Nanobody swaps against a DUF6093 family protein

Target, a DUF6093 family protein from Pseudonocardiaceae (possibly one domain): MTAQDAVMAGRRAAEALMQDTCVIRPIVGEATDPTTGVVTPVYGAPVYEGKCKLQQPKGGYPSNPDAGEHQWTLVPLFLHLPVDGSGSVEVDHHVEMTGSFDPRNVGRVLRIRSSDRKTFATATRFVVEEVAG

Starting nanobody, numbered sequentially along the chain: EVQLVESGGGLVQPGGSLRLSCTASGMISSNYAMGWYRQAPGNQRELAATITNRGLTYYADSVKGRFTISRDKNTVYLQMNSLKPEDTAVYYCHLLSDDDWGDFVHYWGQGTQVTVSS

Backbone model:
Amino acid sequence: MTAQDAVMAGRRAAEALMQDTCVIRPIVGEATDPTTGVVTPVYGAPVYEGKCKLQQPKGGYPSNPDAGEHQWTLVPLFLHLPVDGSGSVEVDHHVEMTGSFDPRNVGRVLRIRSSDRKTFATATRFVVEEVAG
Amino acid sequence: EVQLVESGGGLVQPGGSLRLSCTASGMISSNYAMGWYRQAPGNQRELAATITNRGLTYYADSVKGRFTISRDKNTVYLQMNSLKPEDTAVYYCHLLSDDDWGDFVHYWGQGTQVTVSS
Repeated sequence: MTAQDAVMAGRRAAEALMQDTCVIRPIVGEATDPTTGVVTPVYGAPVYEGKCKLQQPKGGYPSNPDAGEHQWTLVPLFLHLPVDGSGSVEVDHHVEMTGSFDPRNVGRVLRIRSSDRKTFATATRFVVEEVAG
Repeated sequence: EVQLVESGGGLVQPGGSLRLSCTASGMISSNYAMGWYRQAPGNQRELAATITNRGLTYYADSVKGRFTISRDKNTVYLQMNSLKPEDTAVYYCHLLSDDDWGDFVHYWGQGTQVTVSS
């Protein structure tokens, strides 16, 4: 069995490990409250709805070793999506967590910062960060 | 590294039963799925059944109601009842786990032959 065949076969099991749910939307505009000056995004139609896995790596993620000493910087969040159906998800789209075994995750809004799409990926992995509020 | 050891295959008549087992050894993360994939000659390998470490199960439509997956510690079992000739395949144990860097790691057994014929 080739490495490609092994990875493709494993995508179903990866989906079984994705026990969170989310909705992912592009930003198509902004609205500014004229009184407060608060800017909020205006969303387009969802580009993804379904299963996902939000994960913070154990022990932090390796950072640039020449960046100097940091106590707790560079603790990234990863969002895993099924490869099938996630192809329209892009950097700067917003992710709203709609379901999770950890209820503290529900309602969190995250921004996609980068993708780590690999040839023969078991799942599509994104680096995400929390959006304030 | 993780090693998978399967057993339980063989030859059985239609309508019969077999029980497959697979034991995982080595360092396994706290979040994993174990299960069985099968491959008949000339076909792609397909998922038959999987179970997570939390006990969530998934079955392919072709085996629902006939196969039951269960787990006891690091061993998974596939009880195959009401076997049909179309169930003839090599059955591979599979383990999918996280690594420390937020990726998925695959492990495969060597496979065990199940043959259903009169």

The target site includes helical residues from A6 to L17, strand residues K53, Q55, F78, H80 and R125, and loop residues such as M18, Q19, K58, T122 and A123. Every structure and binding outcome here comes from computation rather than experiment. Each mutant is built on and compared with the reference, the best design so far.

1. Problem: Is any binding penalty predicted from Y to T at position 58 (CDR2) with D to L at position 98 (CDR3)? Solution: None; it's a large predicted bonus. The starting nanobody has no reliable placement, whereas this mutant settles with L98 against target K53, Q55 and H80, and T58 grazing target R12 and A16. Leucine may suit the nonpolar parts of those strand side chains, though neither swap is tested alone. Both carry forward.

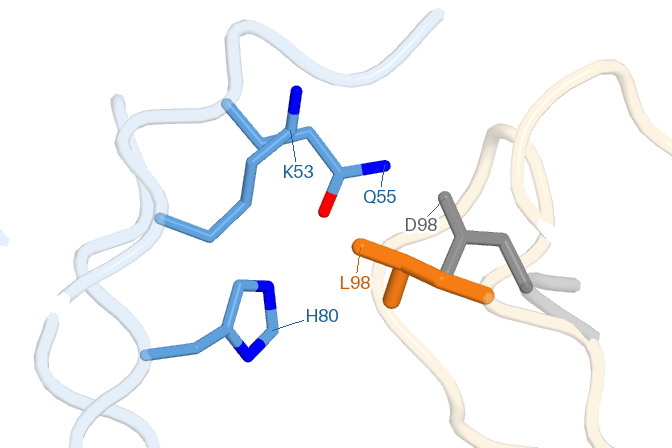
D to L at position 98 beside target K53, Q55 and H80, with the old side chain gray, the new one orange and target residues blue. Here and below, any dashes link polar atoms that lie close in one sampled model; a bond that most other predictions lack is treated as absent in the text.

2. Problem: What is the expected binding outcome of N to Y at position 31 (CDR1) with T to V at position 52 (CDR2)? Solution: Likely much impaired. In the reference, N31 brushes target L17 and K53, and T52 rests on target A16 and L17. The mutant cannot be placed reliably. Tyrosine's bulk or the loss of threonine's hydroxyl could be responsible. Neither swap is kept.

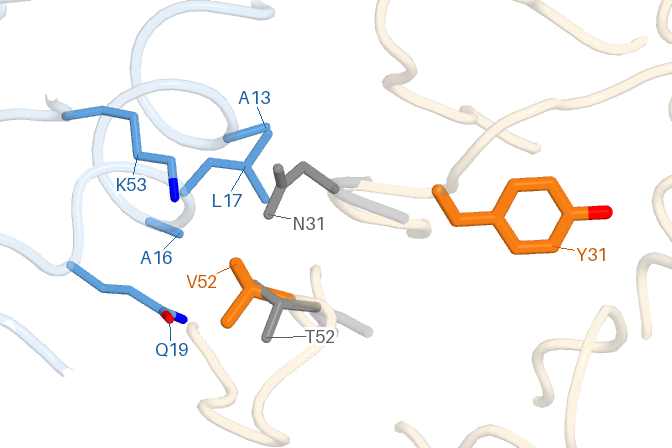
T to V at position 52 and N to Y at position 31, overlaid on the reference pose near target A16, L17 and K53.

3. Problem: Say we engineer T to R at position 50 (CDR2) and F to V at position 104 (CDR3). Gain, loss, or no real change? Solution: A large predicted loss, with no dependable pose. T50 only skims target A13, but F104 sits against target A14, H80, T122 and A123. Valine may underfill that space, and arginine may crowd the helix. The reference stands.

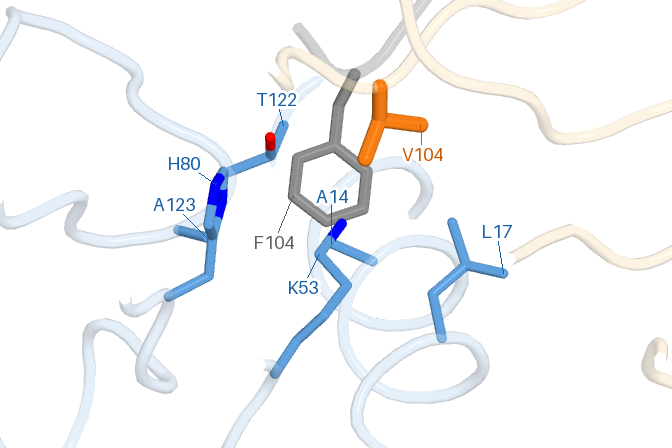
F to V at position 104 near target A14, H80, T122 and A123.

4. Problem: Does F to T at position 104 alone carry a binding penalty? Solution: Yes, a large predicted penalty. One swap is enough to leave the pose uncertain, suggesting that a small polar side chain cannot replace the ring between target A14 and H80. F104 stays.

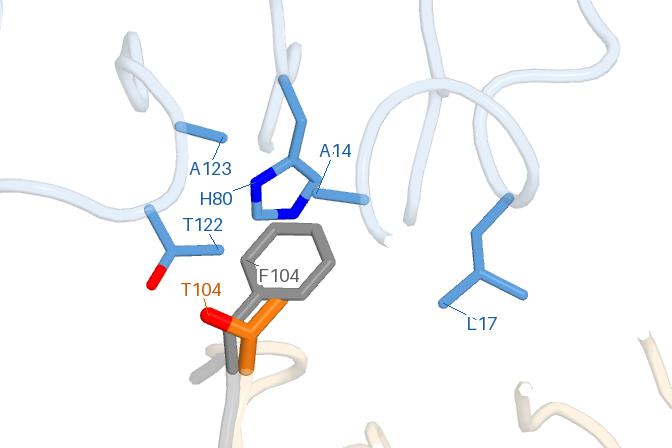
F to T at position 104, overlaid on the reference pose near target A14, H80 and T122.

5. Problem: Report the expected binding outcome of F to W at position 104. Solution: Likely improved. W104 keeps phenylalanine's contacts, reaches target L17 and M18, and hydrogen-bonds to target H80. The larger ring, with its NH donor, appears to fill this partly polar pocket better. This mutant becomes the reference.

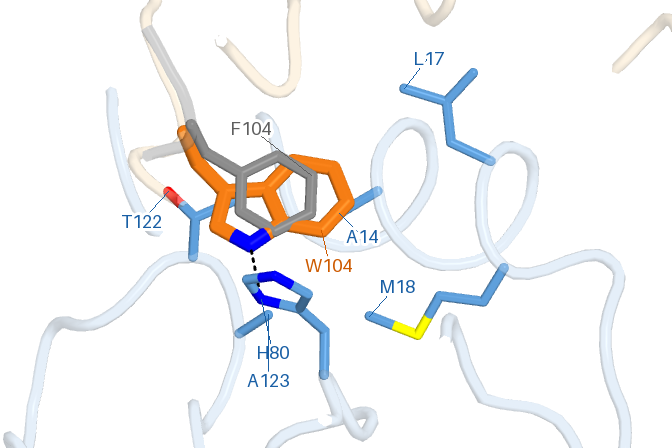
F to W at position 104 among target A14, L17, M18, H80, T122 and A123.

6. Problem: Suppose we swap W to Y at position 101 (CDR3). Gain, loss, or no real change? Solution: No real change is predicted. W101 lightly touches target P57, K58, F78 and R125, while Y101 leans on K58 alone. One firmer contact may offset several faint ones. W101 stays.

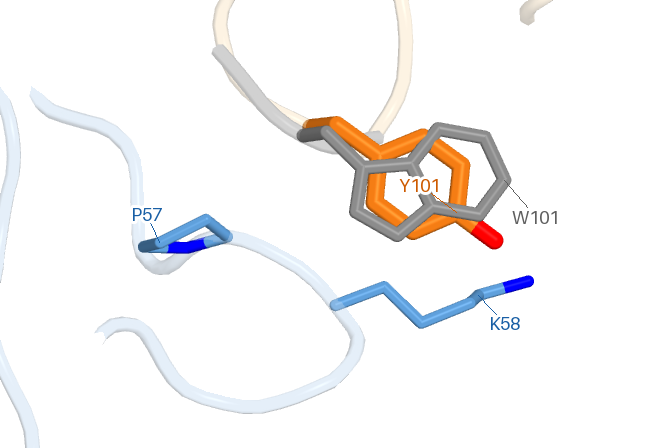
W to Y at position 101 near target P57 and K58.

7. Problem: Is there any binding penalty from L to Y at position 98 with D to T at position 103, both in CDR3? Solution: Yes, a large one is predicted. Y98 keeps target K53 and Q55 but loses H80. D103's salt bridge to target R125 gives way to a glancing contact from neutral threonine. Either loss could matter, and a new hydrogen bond from the binder's W101 backbone to R125 does not compensate. Both swaps are dropped.

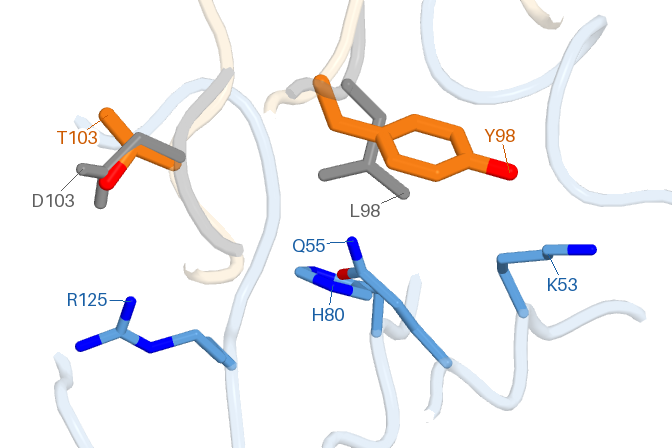
L to Y at position 98 and D to T at position 103 near target K53, Q55, H80 and R125.

8. Problem: How is binding expected to respond to R to Q at position 54 with T to I at position 58, both in CDR2? Solution: It likely improves. Q54 retains arginine's hydrogen bond to target Q19 but gives up contact with target F101. I58 lies against target R12 and A16, which threonine only grazed. Meanwhile, binder N31 gains packing on target L17 and binder L96 loses it. Better nonpolar coverage of the helix is a plausible cause, though the swaps are not separated. Both enter the reference.

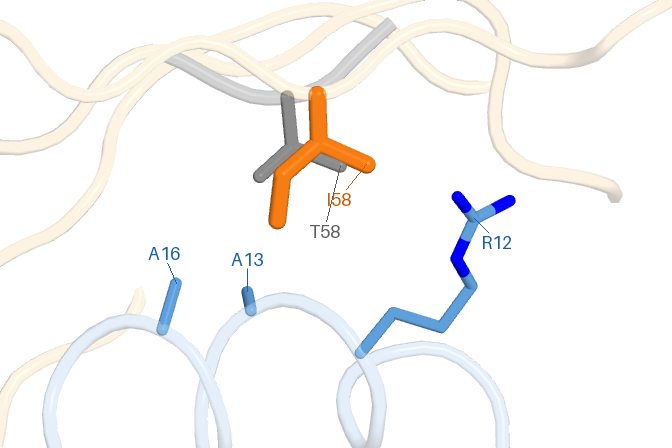
T to I at position 58 beside target R12, A13 and A16.

9. Problem: Say we put W to Y at position 101 into this reference. Gain, loss, or no real change? Solution: No real change in predicted binding. Either ring now rests on target K58. Binder D100 loses its salt bridge to that lysine at little apparent cost. The swap is not adopted.

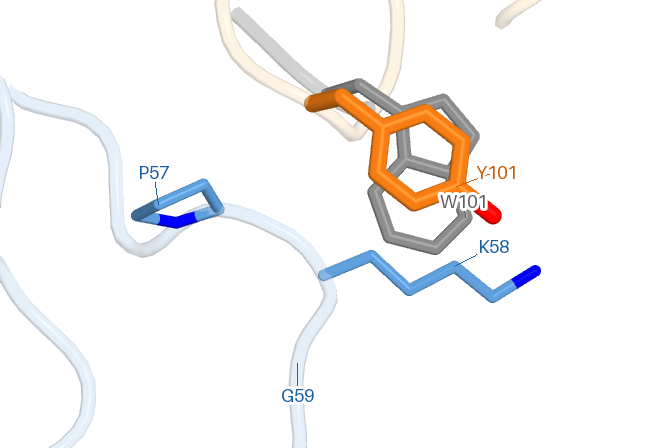
W to Y at position 101 near target P57, K58 and G59.

10. Problem: Any binding penalty from Q to T at position 54 with W to D at position 104? Solution: Yes, a large predicted penalty, and no trustworthy pose. Threonine may be too short to reach target Q19, while aspartate puts a small charged group where tryptophan filled the pocket by target H80. Mutant 4 makes position 104 the likelier cause, without clearing position 54. The reference holds.

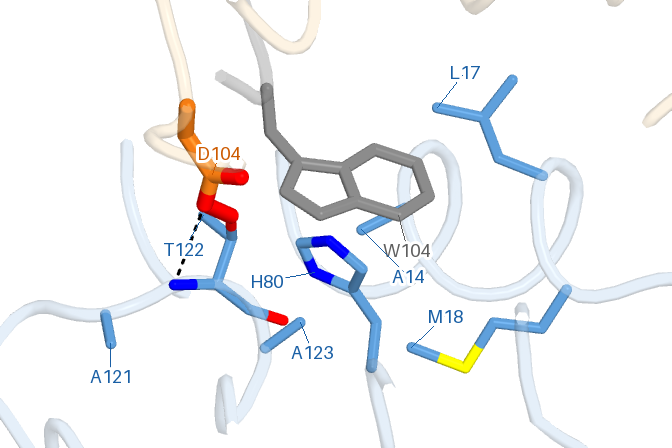
W to D at position 104 near target A14, L17, M18, H80 and T122.

11. Problem: Report the expected binding outcome of D to N at position 99 (CDR3) with W to Y at position 101. Solution: Likely comparable to the reference. Residue 99 still hydrogen-bonds to target Q55 through its backbone, and tyrosine takes over tryptophan's contact with target K58. Neither swap carries forward.

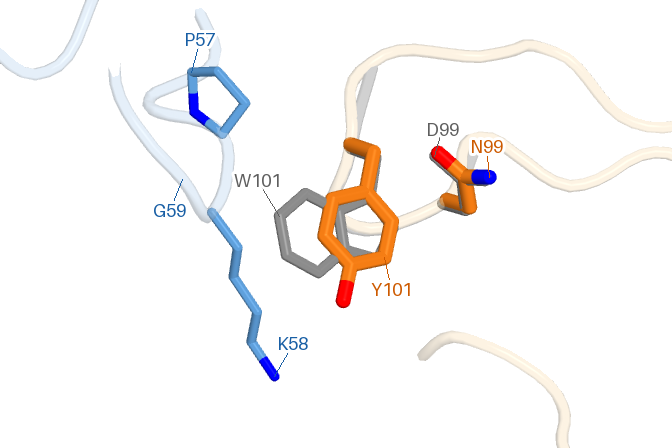
D to N at position 99 and W to Y at position 101, with target P57, K58 and G59.

12. Problem: Say we make only D to N at position 99. Gain, loss, or no real change? Solution: No real change is expected. The bond to target Q55 uses the binder's main chain, which probably explains why removing the side chain's charge matters little. D99 stays.

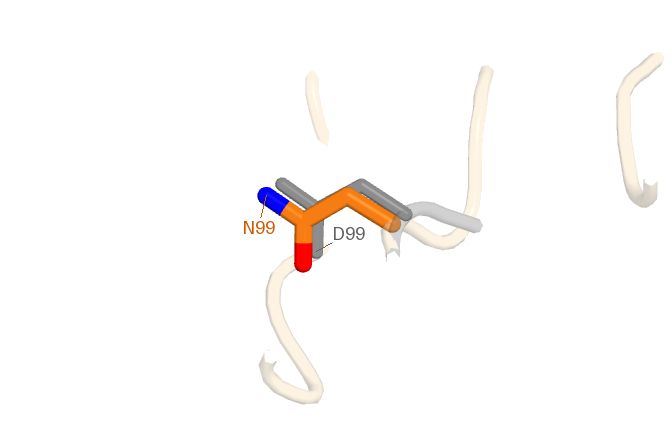
D to N at position 99, with no target residue close enough to draw.

13. Problem: Do Y to E at position 32 (CDR1) and T to M at position 52 bring a binding penalty? Solution: Yes, a large one is predicted, and the placement becomes uncertain. In the reference, Y32 brushes target L17, and T52 meets A16 and L17. A charge beside this nonpolar patch may be unwelcome, as may methionine's length. Both are discarded.

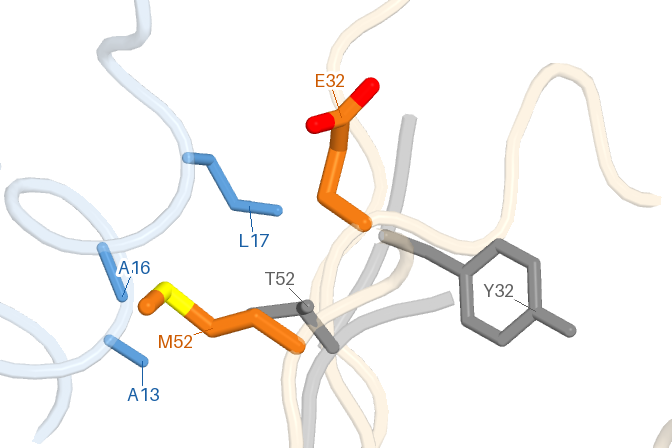
T to M at position 52 and Y to E at position 32, overlaid on the reference pose near target A13, A16 and L17.

14. Problem: What binding outcome is expected from L to D at position 98 with W to D at position 101? Solution: Likely much impaired. D98 forms a salt bridge with target K53 but loses Q55 and H80. D101 leaves target K58 and only skims F78 and R125, and binder D100 loses its bridge to K58. Binder L96 and W104 gain contacts with target L17 and K53, respectively. Even with these gains, the new charges seem a poor trade for two hydrophobic side chains. The reference is unchanged.

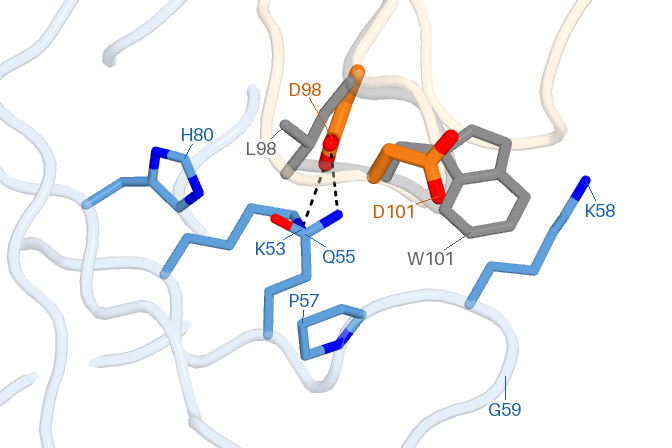
L to D at position 98 and W to D at position 101 near target K53, Q55, K58 and H80.

15. Problem: Suppose we engineer T to I at position 52 and G to P at position 102 (CDR3). Gain, loss, or no real change? Solution: A large predicted loss, without a reliable pose. G102's backbone hydrogen-bonds to target R125, and proline, rigid and lacking a backbone NH, may distort that arrangement. Isoleucine could also disturb the fit on target A16 and L17. Neither is kept.

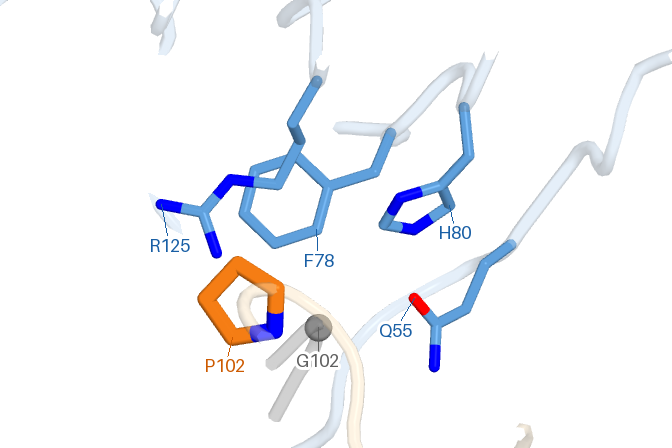
G to P at position 102, overlaid on the reference pose near target Q55, F78, H80 and R125.

16. Problem: Is a binding penalty predicted from G to Y at position 102 with D to L at position 103? Solution: Yes, a large one. Y102 keeps the backbone bond to target R125, adds packing on target Q55, Q56, P57 and F78, and hydrogen-bonds to Q56's backbone. Binder W101 also reaches target Y61. However, L103 cannot form the R125 salt bridge, binder N31 loses its packing on target L17, and binder D100 loses its backbone bond to target K58. As in mutant 7, the missing bridge is a suspect, though never isolated. Both swaps are dropped.

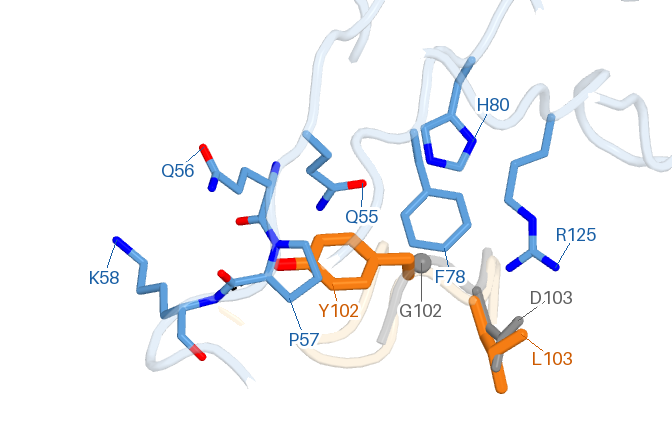
G to Y at position 102 and D to L at position 103 near target Q55, Q56, P57, F78 and R125.

The best design overall is mutant 8, carrying Q54, I58, L98 and W104. It has a confidently modelled interface and is predicted to bind far better than the start.

Final nanobody: EVQLVESGGGLVQPGGSLRLSCTASGMISSNYAMGWYRQAPGNQRELAATITNQGLTIYADSVKGRFTISRDKNTVYLQMNSLKPEDTAVYYCHLLSLDDWGDWVHYWGQGTQVTVSS

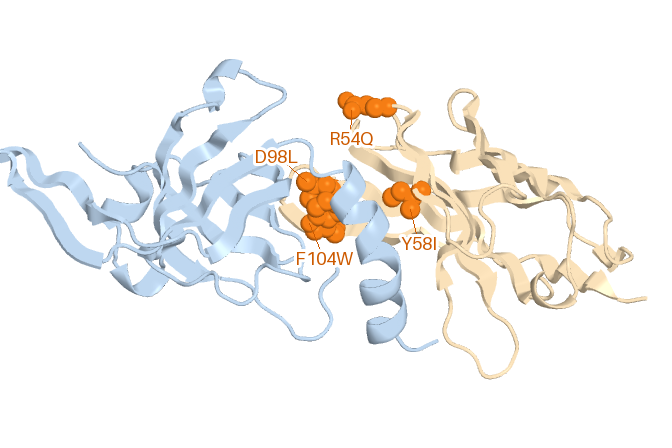
The whole final complex, with the target pale blue, the binder pale orange and side chains that differ from the start as orange spheres.

The predictions favor a large aromatic at binder position 104, with tryptophan best among those tried, filling the pocket of target A14, L17, M18, H80, T122 and A123. Small or charged replacements are best avoided there. On evidence from paired swaps, they also favor leucine at 98 against target K53, Q55 and H80, and an acidic residue at 103 facing target R125, next to glycine at 102.

Along the target helix, the favored binder has isoleucine at 58, a hydrogen-bonding glutamine at 54 for target Q19, and threonine at 52, whose hydrophobic replacements all fare poorly, though always alongside another swap. Binder framework residues Y37, L47 and W108 also contact this helix but are untested. Position 99 accepts D or N, and position 101 accepts W or Y. The predictions discourage trading hydrophobic packing for charge, even beside the target's lysines.